# Mutating a minibinder against a Bacteroidota stress responsive protein

The target is a stress responsive protein from Bacteroidota.

Target sequence: MVKHIVMFKLKAEAKNDAPARAKKELESMVGVAPSLRSMEVGIDFAHDNPSADLVLTSTFDDREGLAAYAVHPVHLAFLEWFKPLITIRSVVDYEY

Starting binder: SYAEEALRIMTEIYRVIMEYKRARRRRDRRRMRELRSLLVRLLRRLYRVFEKMPSERFREAALNFIRKGIRDPDKFIDLVLDNLR

Computed backbone of the complex, before any changes:
């Protein structure tokens, strides 16, 4: 199986509202994007110097499943909205 | 099923975009043009498959975005490549 984990830091004007919308939209893709097995979005509560603003943890059957998700039109439509709000993006992909 | 067919097409779209990235790195403009044309054909096929998606909300969102990609394949490629790091 494959795990895709992404941490985001957002622009200051987006920090209040964008994480909740991103959580709702990303988690709703389970069952729509056929390769997406699970999606959990966590919103940071600590707001400390090392803190990001939100994290997604997602799972796929294999690397092909992750690749298909990367080009899925529903996911890309979400990114078109969300990408301009991101200041820092950190990604880890691993097999387990 | 429409989901299985869509998965096959999306896997091929991913491969085309990765090959496009490699062609761009080696400045192979002829191959880039061929791959861009292939991408548009795959997006038209994906459109027809996603017309069968049961959820109206997600179907509408998918079809709208595919149309945008057909009209502006460079933006579609850039969004995918930017998201891949």
């Amino acid at each position: 199986m494959v795990k895709h984990i992404v941490m985001f830091k957002l622009k200051a004007e987006a920090k209040n509202d964008a994480p909740a919308r991103a959580k709702k939209e990303l988690e709703s893709m389970v069952g729509v994007a056929p390769s997406l097995r699970s999606m959990e979005v966590g919103i940071d509560f600590a707001h400390d110097n090392p803190s990001a603003d939100l994290v997604l943890t997602s799972t796929f059957d294999d690397r092909e499943g992750l690749a298909a998700y990367a080009v899925h039109p529903v996911h890309l439509a979400f990114l078109e909205w969300f990408k301009p709000l991101i200041t820092i993006r950190s990604v880890v992909d691993y097999e387990y | 099923s429409y989901a299985e067919e869509a998965l096959r097409i999306m896997t091929e779209i991913y491969r085309v975009i990765m090959e496009y990235k490699r062609a761009r790195r080696r400045r192979d403009r002829r191959r880039m043009r061929e791959l861009r044309s292939l991408l548009v054909r795959l997006l038209r096929r994906l459109y027809r498959v996603f017309e069968k998606m049961p959820s109206e909300r997600f179907r509408e969102a998918a079809l709208n975005f595919i149309r945008k990609g057909i009209r502006d394949p460079d933006k579609f490629i850039d969004l995918v490549l930017d998201n891949l790091r």

All structures and binding outcomes here are computed, not measured.

## Variant 1: F50M and R57W

In the starting binder, our current lead, F50 on helix 2 rests against target H72 and P73, while R57 on helix 3 grazes target S28. The binder with F50M and R57W is predicted to bind less avidly than the current lead.

M50 keeps the same partners, and W57 finds no lasting contact. A flexible methionine may fit less snugly than a ring, but either mutation could be responsible. Neither is kept.

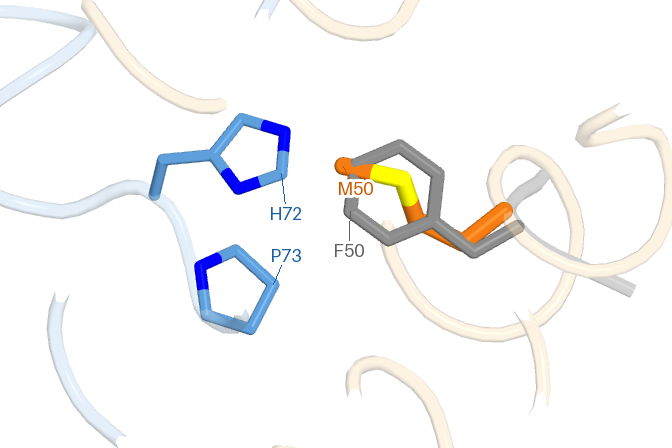
F50M beside target H72 and P73, with the old side chain gray, the new one orange and target residues blue. Each close-up shows one of several predicted models, with close polar atoms joined by dashes; only those that persist from model to model count as bonds in the text.

## Variant 2: R57L and L79F

R57L replaces the arginine near target S28, and L79F enlarges a helix 4 leucine touching target L76 and L79. Relative to the current lead, the pair is predicted to disfavor complex formation.

L57 makes no steady contact. F79 additionally reaches target E80, but binder N83 loses its side-chain hydrogen bond to target R89, so the ring may unsettle its neighbors.

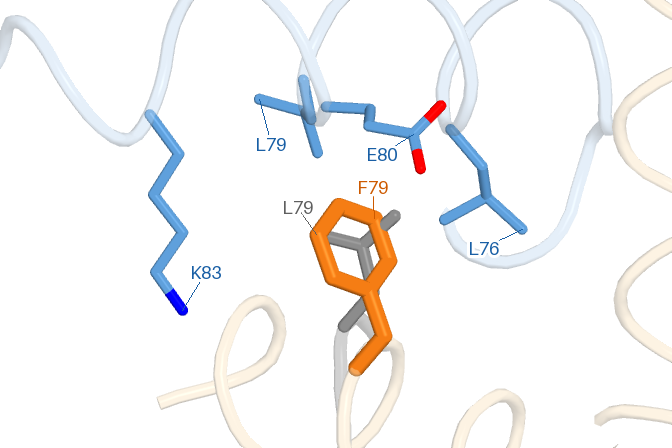
Binder L79F with target L76, L79, E80 and K83.

## Variant 3: L7V and F50L

Binder L7, on helix 1, brushes target S35 and A68, while F50 covers target H72 and P73. As a result of L7V and F50L, predicted affinity decreases sharply.

V7 meets target P34, which binder M10 releases, and L50 retains only a faint touch on target P73. As in variant 1, losing the flat ring is a plausible cost.

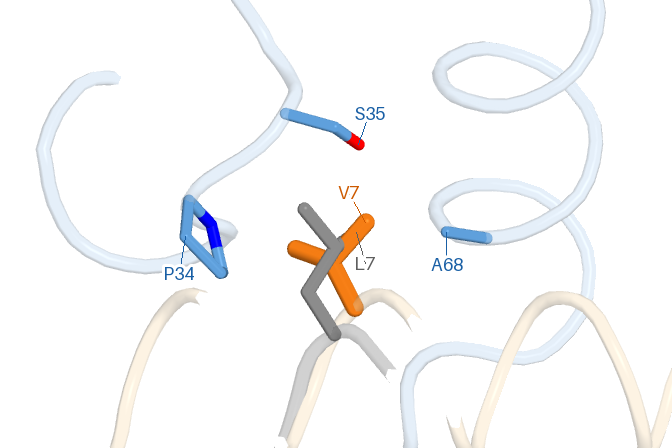
L7V near target P34, S35 and A68.

## Variant 4: M10A and V80A

Binder M10, on helix 1, nestles among target P34, A68, V71 and H72, and V80, on helix 4, meets target V71 and L76. With M10A and V80A present, the binder's hold is expected to loosen greatly.

A10 reaches only target A68, and A80 hardly meets its old partners. Alanine probably leaves gaps where larger side chains shielded nonpolar surface from water.

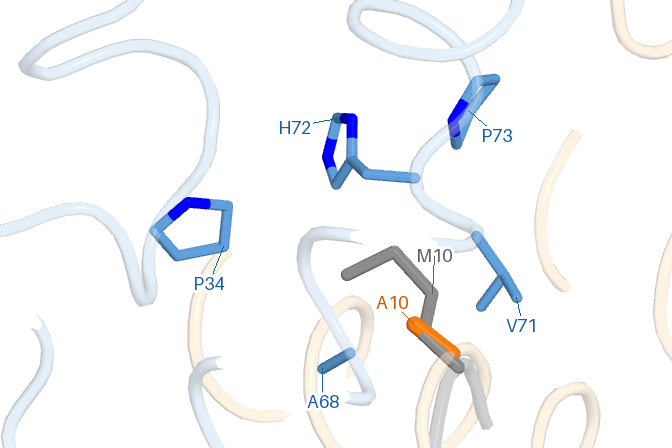
M10A among target P34, A68, V71, H72 and P73.

## Variant 5: K68N and N83K

Binder K68, on helix 3, forms a salt bridge with target E80. Binder N83, on helix 4, touches target L79 and hydrogen-bonds to target R89 through both backbone and side chain. The binder with K68N and N83K is predicted to bind far less avidly than the current lead.

The salt bridge and the side-chain hydrogen bond disappear. The new lysine also puts positive charge near target R89, so lost attraction and added repulsion may both contribute.

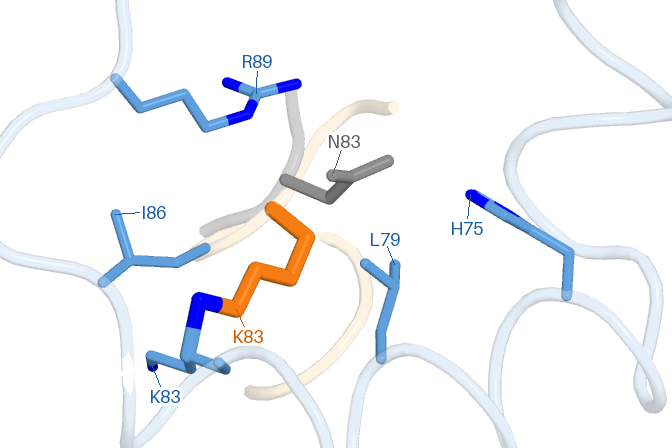
Binder N83K near target L79, K83 and R89.

## Variant 6: F58H and N83S

F58H alters a helix 3 ring lying against target S28, V32 and V74, and N83S shortens the asparagine beside target L79 and R89. Relative to the current lead, the pair seems to leave modelled complex formation about unchanged, and is not adopted.

H58 keeps those partners and adds a hydrogen bond to target S28. S83 retains only the backbone bond to target R89, and binder R15 loses its salt bridge to target E64. Gains and losses may cancel.

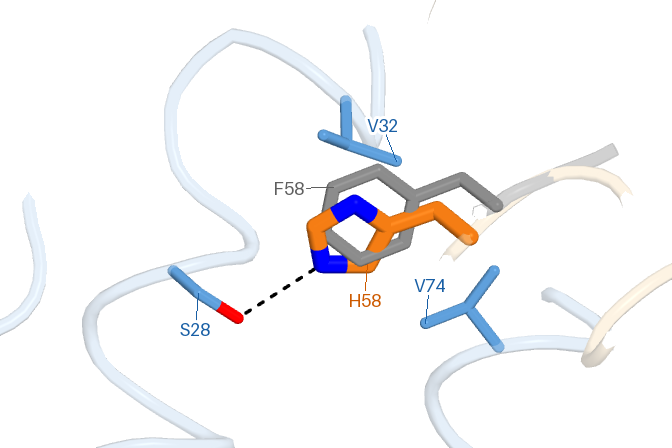
F58H with target S28, V32 and V74.

## Variant 7: F50Y and A62R

F50Y adds a hydroxyl to the ring against target H72 and P73, and A62R replaces a helix 3 alanine skimming target P73 and V74. As a result, computed affinity decreases steeply.

Y50 hydrogen-bonds to target H72 but gives up the ring's packing, while R62 spreads over target H72, P73 and V74. Burying polar groups means stripping away their water, a cost these new contacts may not repay.

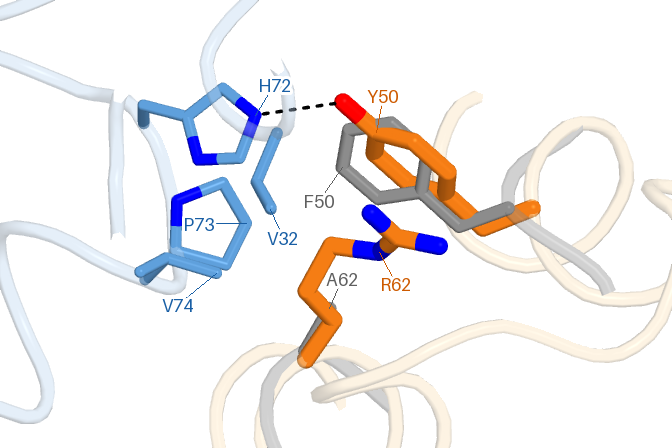
A62R and F50Y around target V32, H72, P73 and V74.

## Variant 8: Y14L and V80I

Binder Y14, on helix 1, lies across target A67, A70 and V71, and V80 adjoins target V71 and L76. Provided Y14L and V80I are present, the predicted hold loosens markedly.

I80 keeps the valine's partners, but L14 touches only target A67, and binder M10 and I13 also lose contacts. The tyrosine may help seat this whole stretch of helix.

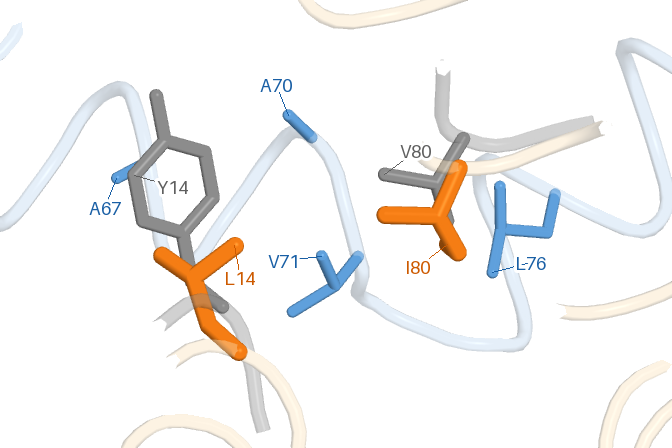
V80I and Y14L with target A67, A70, V71 and L76.

## Variant 9: R15V and R57I

Binder R15, on helix 1, pairs with the negative charge of target E64, while R57 sits loosely by target S28. The binder with R15V and R57I is expected to bind less avidly than the current lead.

Neither new residue contacts the target steadily, and binder N83 loses its side-chain bond to target R89. The missing polar interactions may explain the decline.

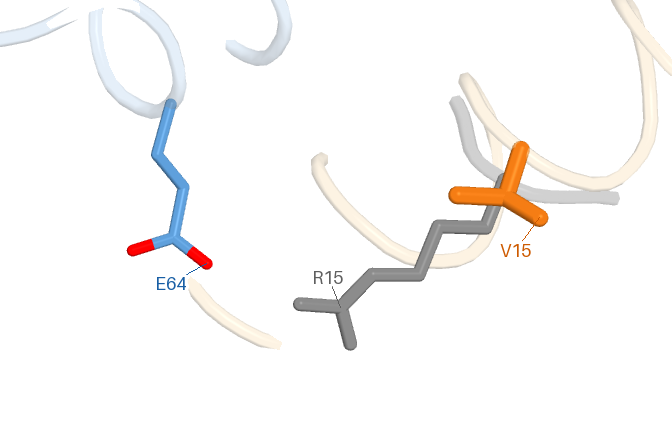
R15V opposite target E64.

## Variant 10: F58A and R85K

F58A removes the ring against target S28, V32 and V74, and R85K changes the binder's terminal residue, which lightly touches target R89 and V91. Relative to the current lead, predicted complex formation is essentially unaffected, so the starting binder stays.

A58 touches only target V32, while K85 makes a backbone hydrogen bond to target R89. Perhaps the ring contributes little, or the new bond offsets its loss.

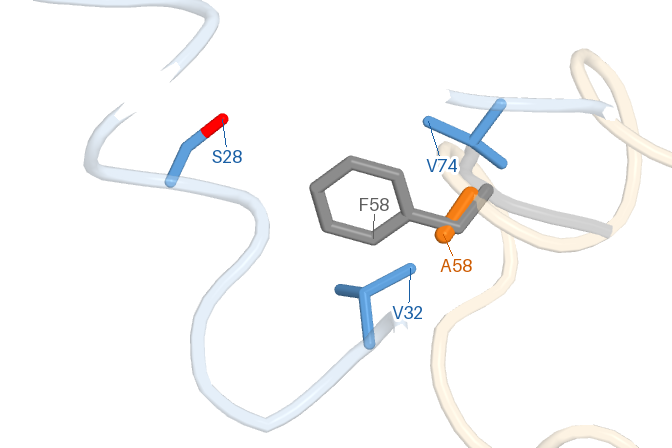
F58A beside target S28, V32 and V74.

## Variant 11: L46Y and L79F

Binder L46, on helix 2, leans on target P73, and binder L79 on target L76 and L79. As a result of L46Y and L79F, modelled affinity decreases.

Y46 adds a hydrogen bond to the backbone of target V71, and F79 reaches target E80. As in variant 2, binder F65 loses its packing with target P73, and binder D82 with target K83. The repetition casts suspicion on the shared L79F.

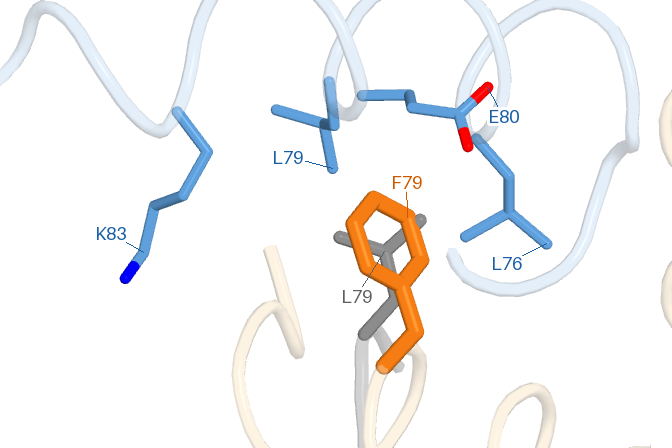
Binder L79F beside target L76, L79, E80 and K83.

## Variant 12: F58H and F65V

F58H returns beside target S28, V32 and V74, now with F65V, which shrinks a helix 3 residue spanning target P73, L76, A77 and E80. With both present, the binder's hold is expected to tighten, and this variant becomes the current lead.

H58 again hydrogen-bonds to target S28, and binder R15 again loses its salt bridge. V65 releases only target E80, which binder L79 now touches. Valine may suit the space beside this charged residue better, though no variant tests it alone.

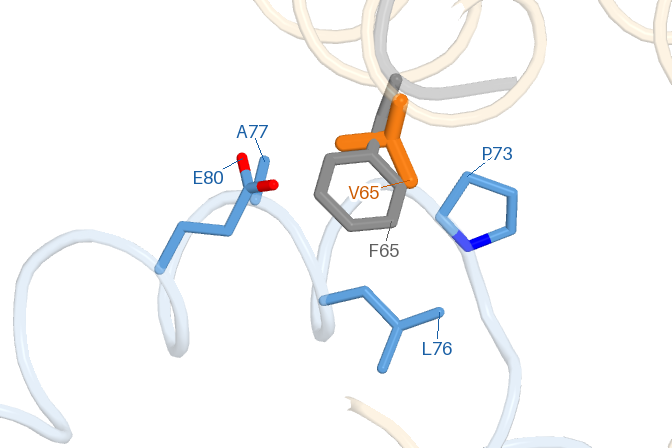
F65V against target P73, L76, A77 and E80.

## Variant 13: M10I and I66F

Binder M10 contacts target P34, A68, V71 and H72, and I66, on helix 3, contacts target P73. The binder with M10I and I66F is predicted to bind much less avidly than the current lead.

The modelled complex is too uncertain for its contacts to explain why. Branching near the backbone at position 10, or extra bulk at 66, might spoil the fit.

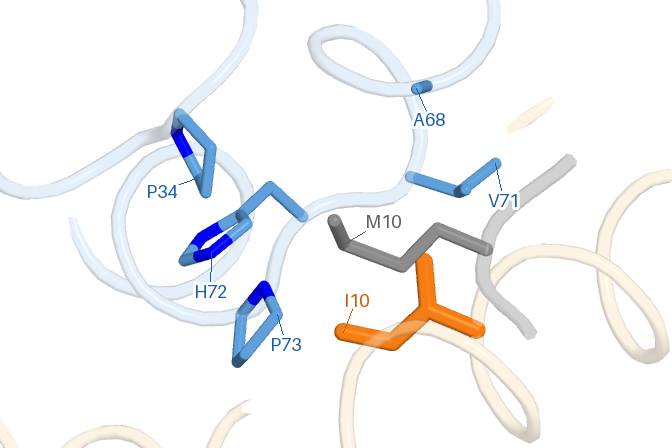
M10I with target P34, A68, V71, H72 and P73.

## Variant 14: M10A and A61V

M10A trims the methionine among target P34, A68, V71 and H72, and A61V enlarges a helix 3 residue just reaching target A77. Relative to the current lead, the pair is predicted to strongly disfavor complex formation.

A10 again keeps only target A68, and V61 merely grazes target V74 and A77. Together with variant 4, this suggests that position 10 needs a sizeable side chain.

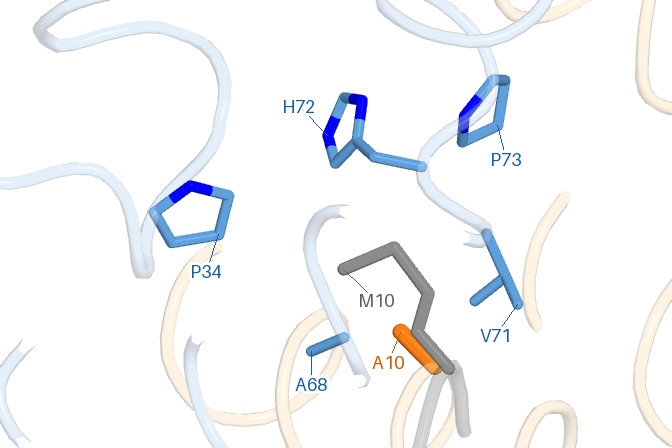
M10A facing target P34, A68, V71, H72 and P73.

## Variant 15: Y14V and V65R

Binder Y14 covers target A67, A70 and V71, and V65 covers target P73, L76 and A77. As a result of Y14V and V65R, predicted affinity decreases.

R65 keeps its neighbors and adds a salt bridge to target E80. However, V14 misses target A70, and binder R85 loses the backbone bond to target R89 that it has in the current lead. These losses may outweigh the new charge pair.

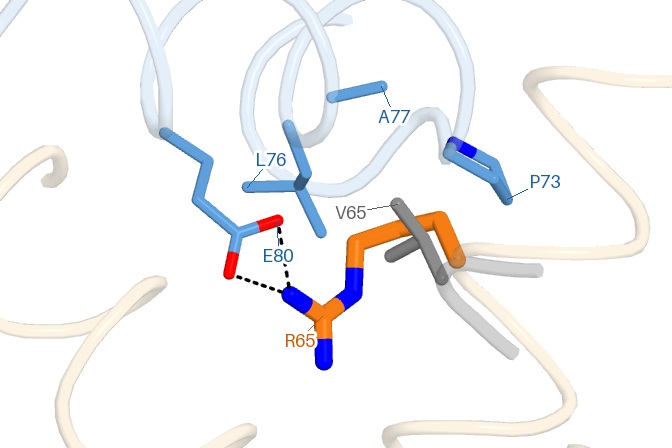
V65R with target P73, L76, A77 and E80.

## Variant 16: M10L and N83S

Binder M10 sits among target P34, A68, V71 and H72, while N83 touches target L79 and now bonds to target R89 only through the backbone. Provided M10L and N83S are present, the predicted hold tightens, and both join the current lead.

L10 gives up only target P34, and S83 keeps the backbone bond while leaving target L79. Leucine favors helices and is less flexible than methionine, so it may fill this site at lower cost, although its effect is not isolated.

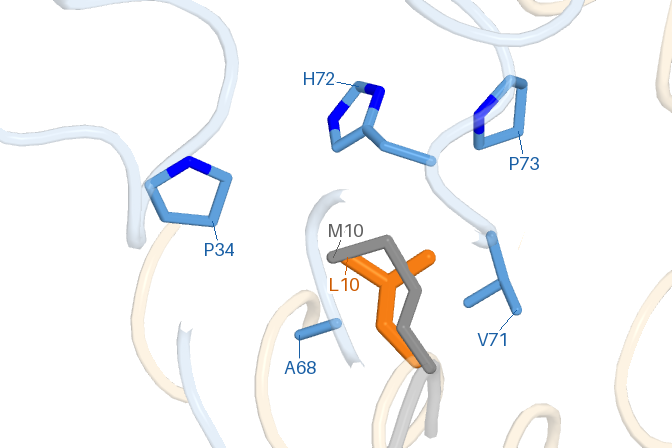
M10L amid target P34, A68, V71, H72 and P73.

## Variant 17: A3M and R85Q

Binder A3, on helix 1, scarcely reaches target P34, and R85 makes a backbone hydrogen bond to target R89. The binder with A3M and R85Q is expected to bind about as avidly as the current lead, which is retained.

M3 settles against target P34, apparently to little effect. Q85 preserves the backbone bond, which need not depend on a particular side chain.

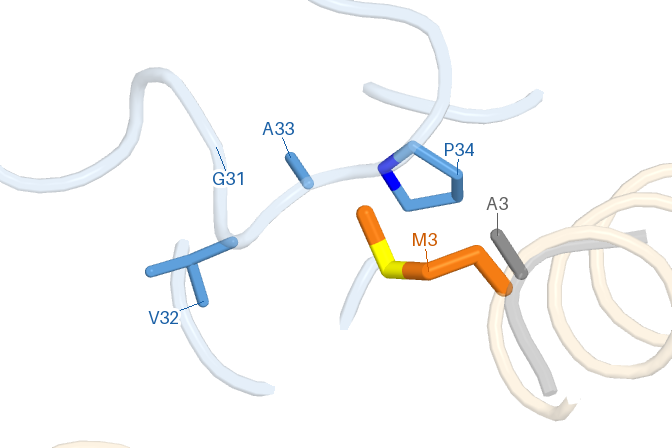
A3M near target G31, V32, A33 and P34.

## Variant 18: A61G and V80I

Binder A61 skims target A77, and V80 rests on target V71 and L76. Relative to the current lead, A61G and V80I are predicted to disfavor complex formation.

Both positions keep their partners, so their contacts do not explain the result. Glycine may destabilize helix 3, or isoleucine may crowd its site.

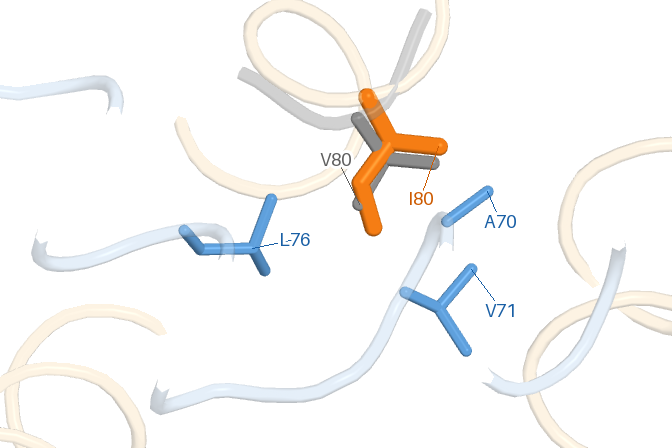
V80I beside target A70, V71 and L76.

## The resulting design

The best design is variant 16, which carries M10L, F58H, F65V and N83S and is predicted to bind far better than the starting binder.

Final sequence: SYAEEALRILTEIYRVIMEYKRARRRRDRRRMRELRSLLVRLLRRLYRVFEKMPSERHREAALNVIRKGIRDPDKFIDLVLDSLR

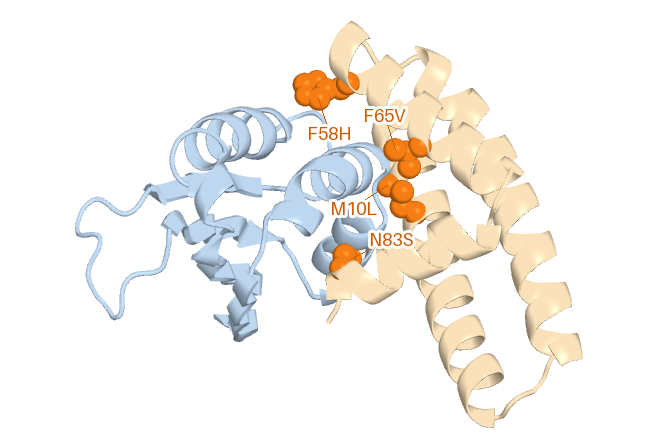
The final complex, with the target pale blue, the binder pale orange and the mutated side chains as orange spheres.

## What this target wants from a binder

The predictions favor close nonpolar packing around target V71, H72, P73 and L76. On the binder, that means leucine at 10, tyrosine at 14, phenylalanine at 50 and valine at 65 and 80, supported by I13, L46, I66, F76 and L79. Because mutations come in pairs, each preference is an inference.

Around this patch, the favored polar contacts join binder H58 to target S28, binder K68 to target E80, and the backbone at binder positions 83 and 85 to target R89. A small serine suffices at 83, and 85 appears to tolerate arginine, lysine or glutamine.

The predictions argue against alanine at binder position 10, smaller residues at 14, replacing F50, phenylalanine at 79, arginine at 62, and moving the lysine from 68 to 83. They generally favor preserving the central nonpolar fit over adding a hydrogen bond or salt bridge at its expense.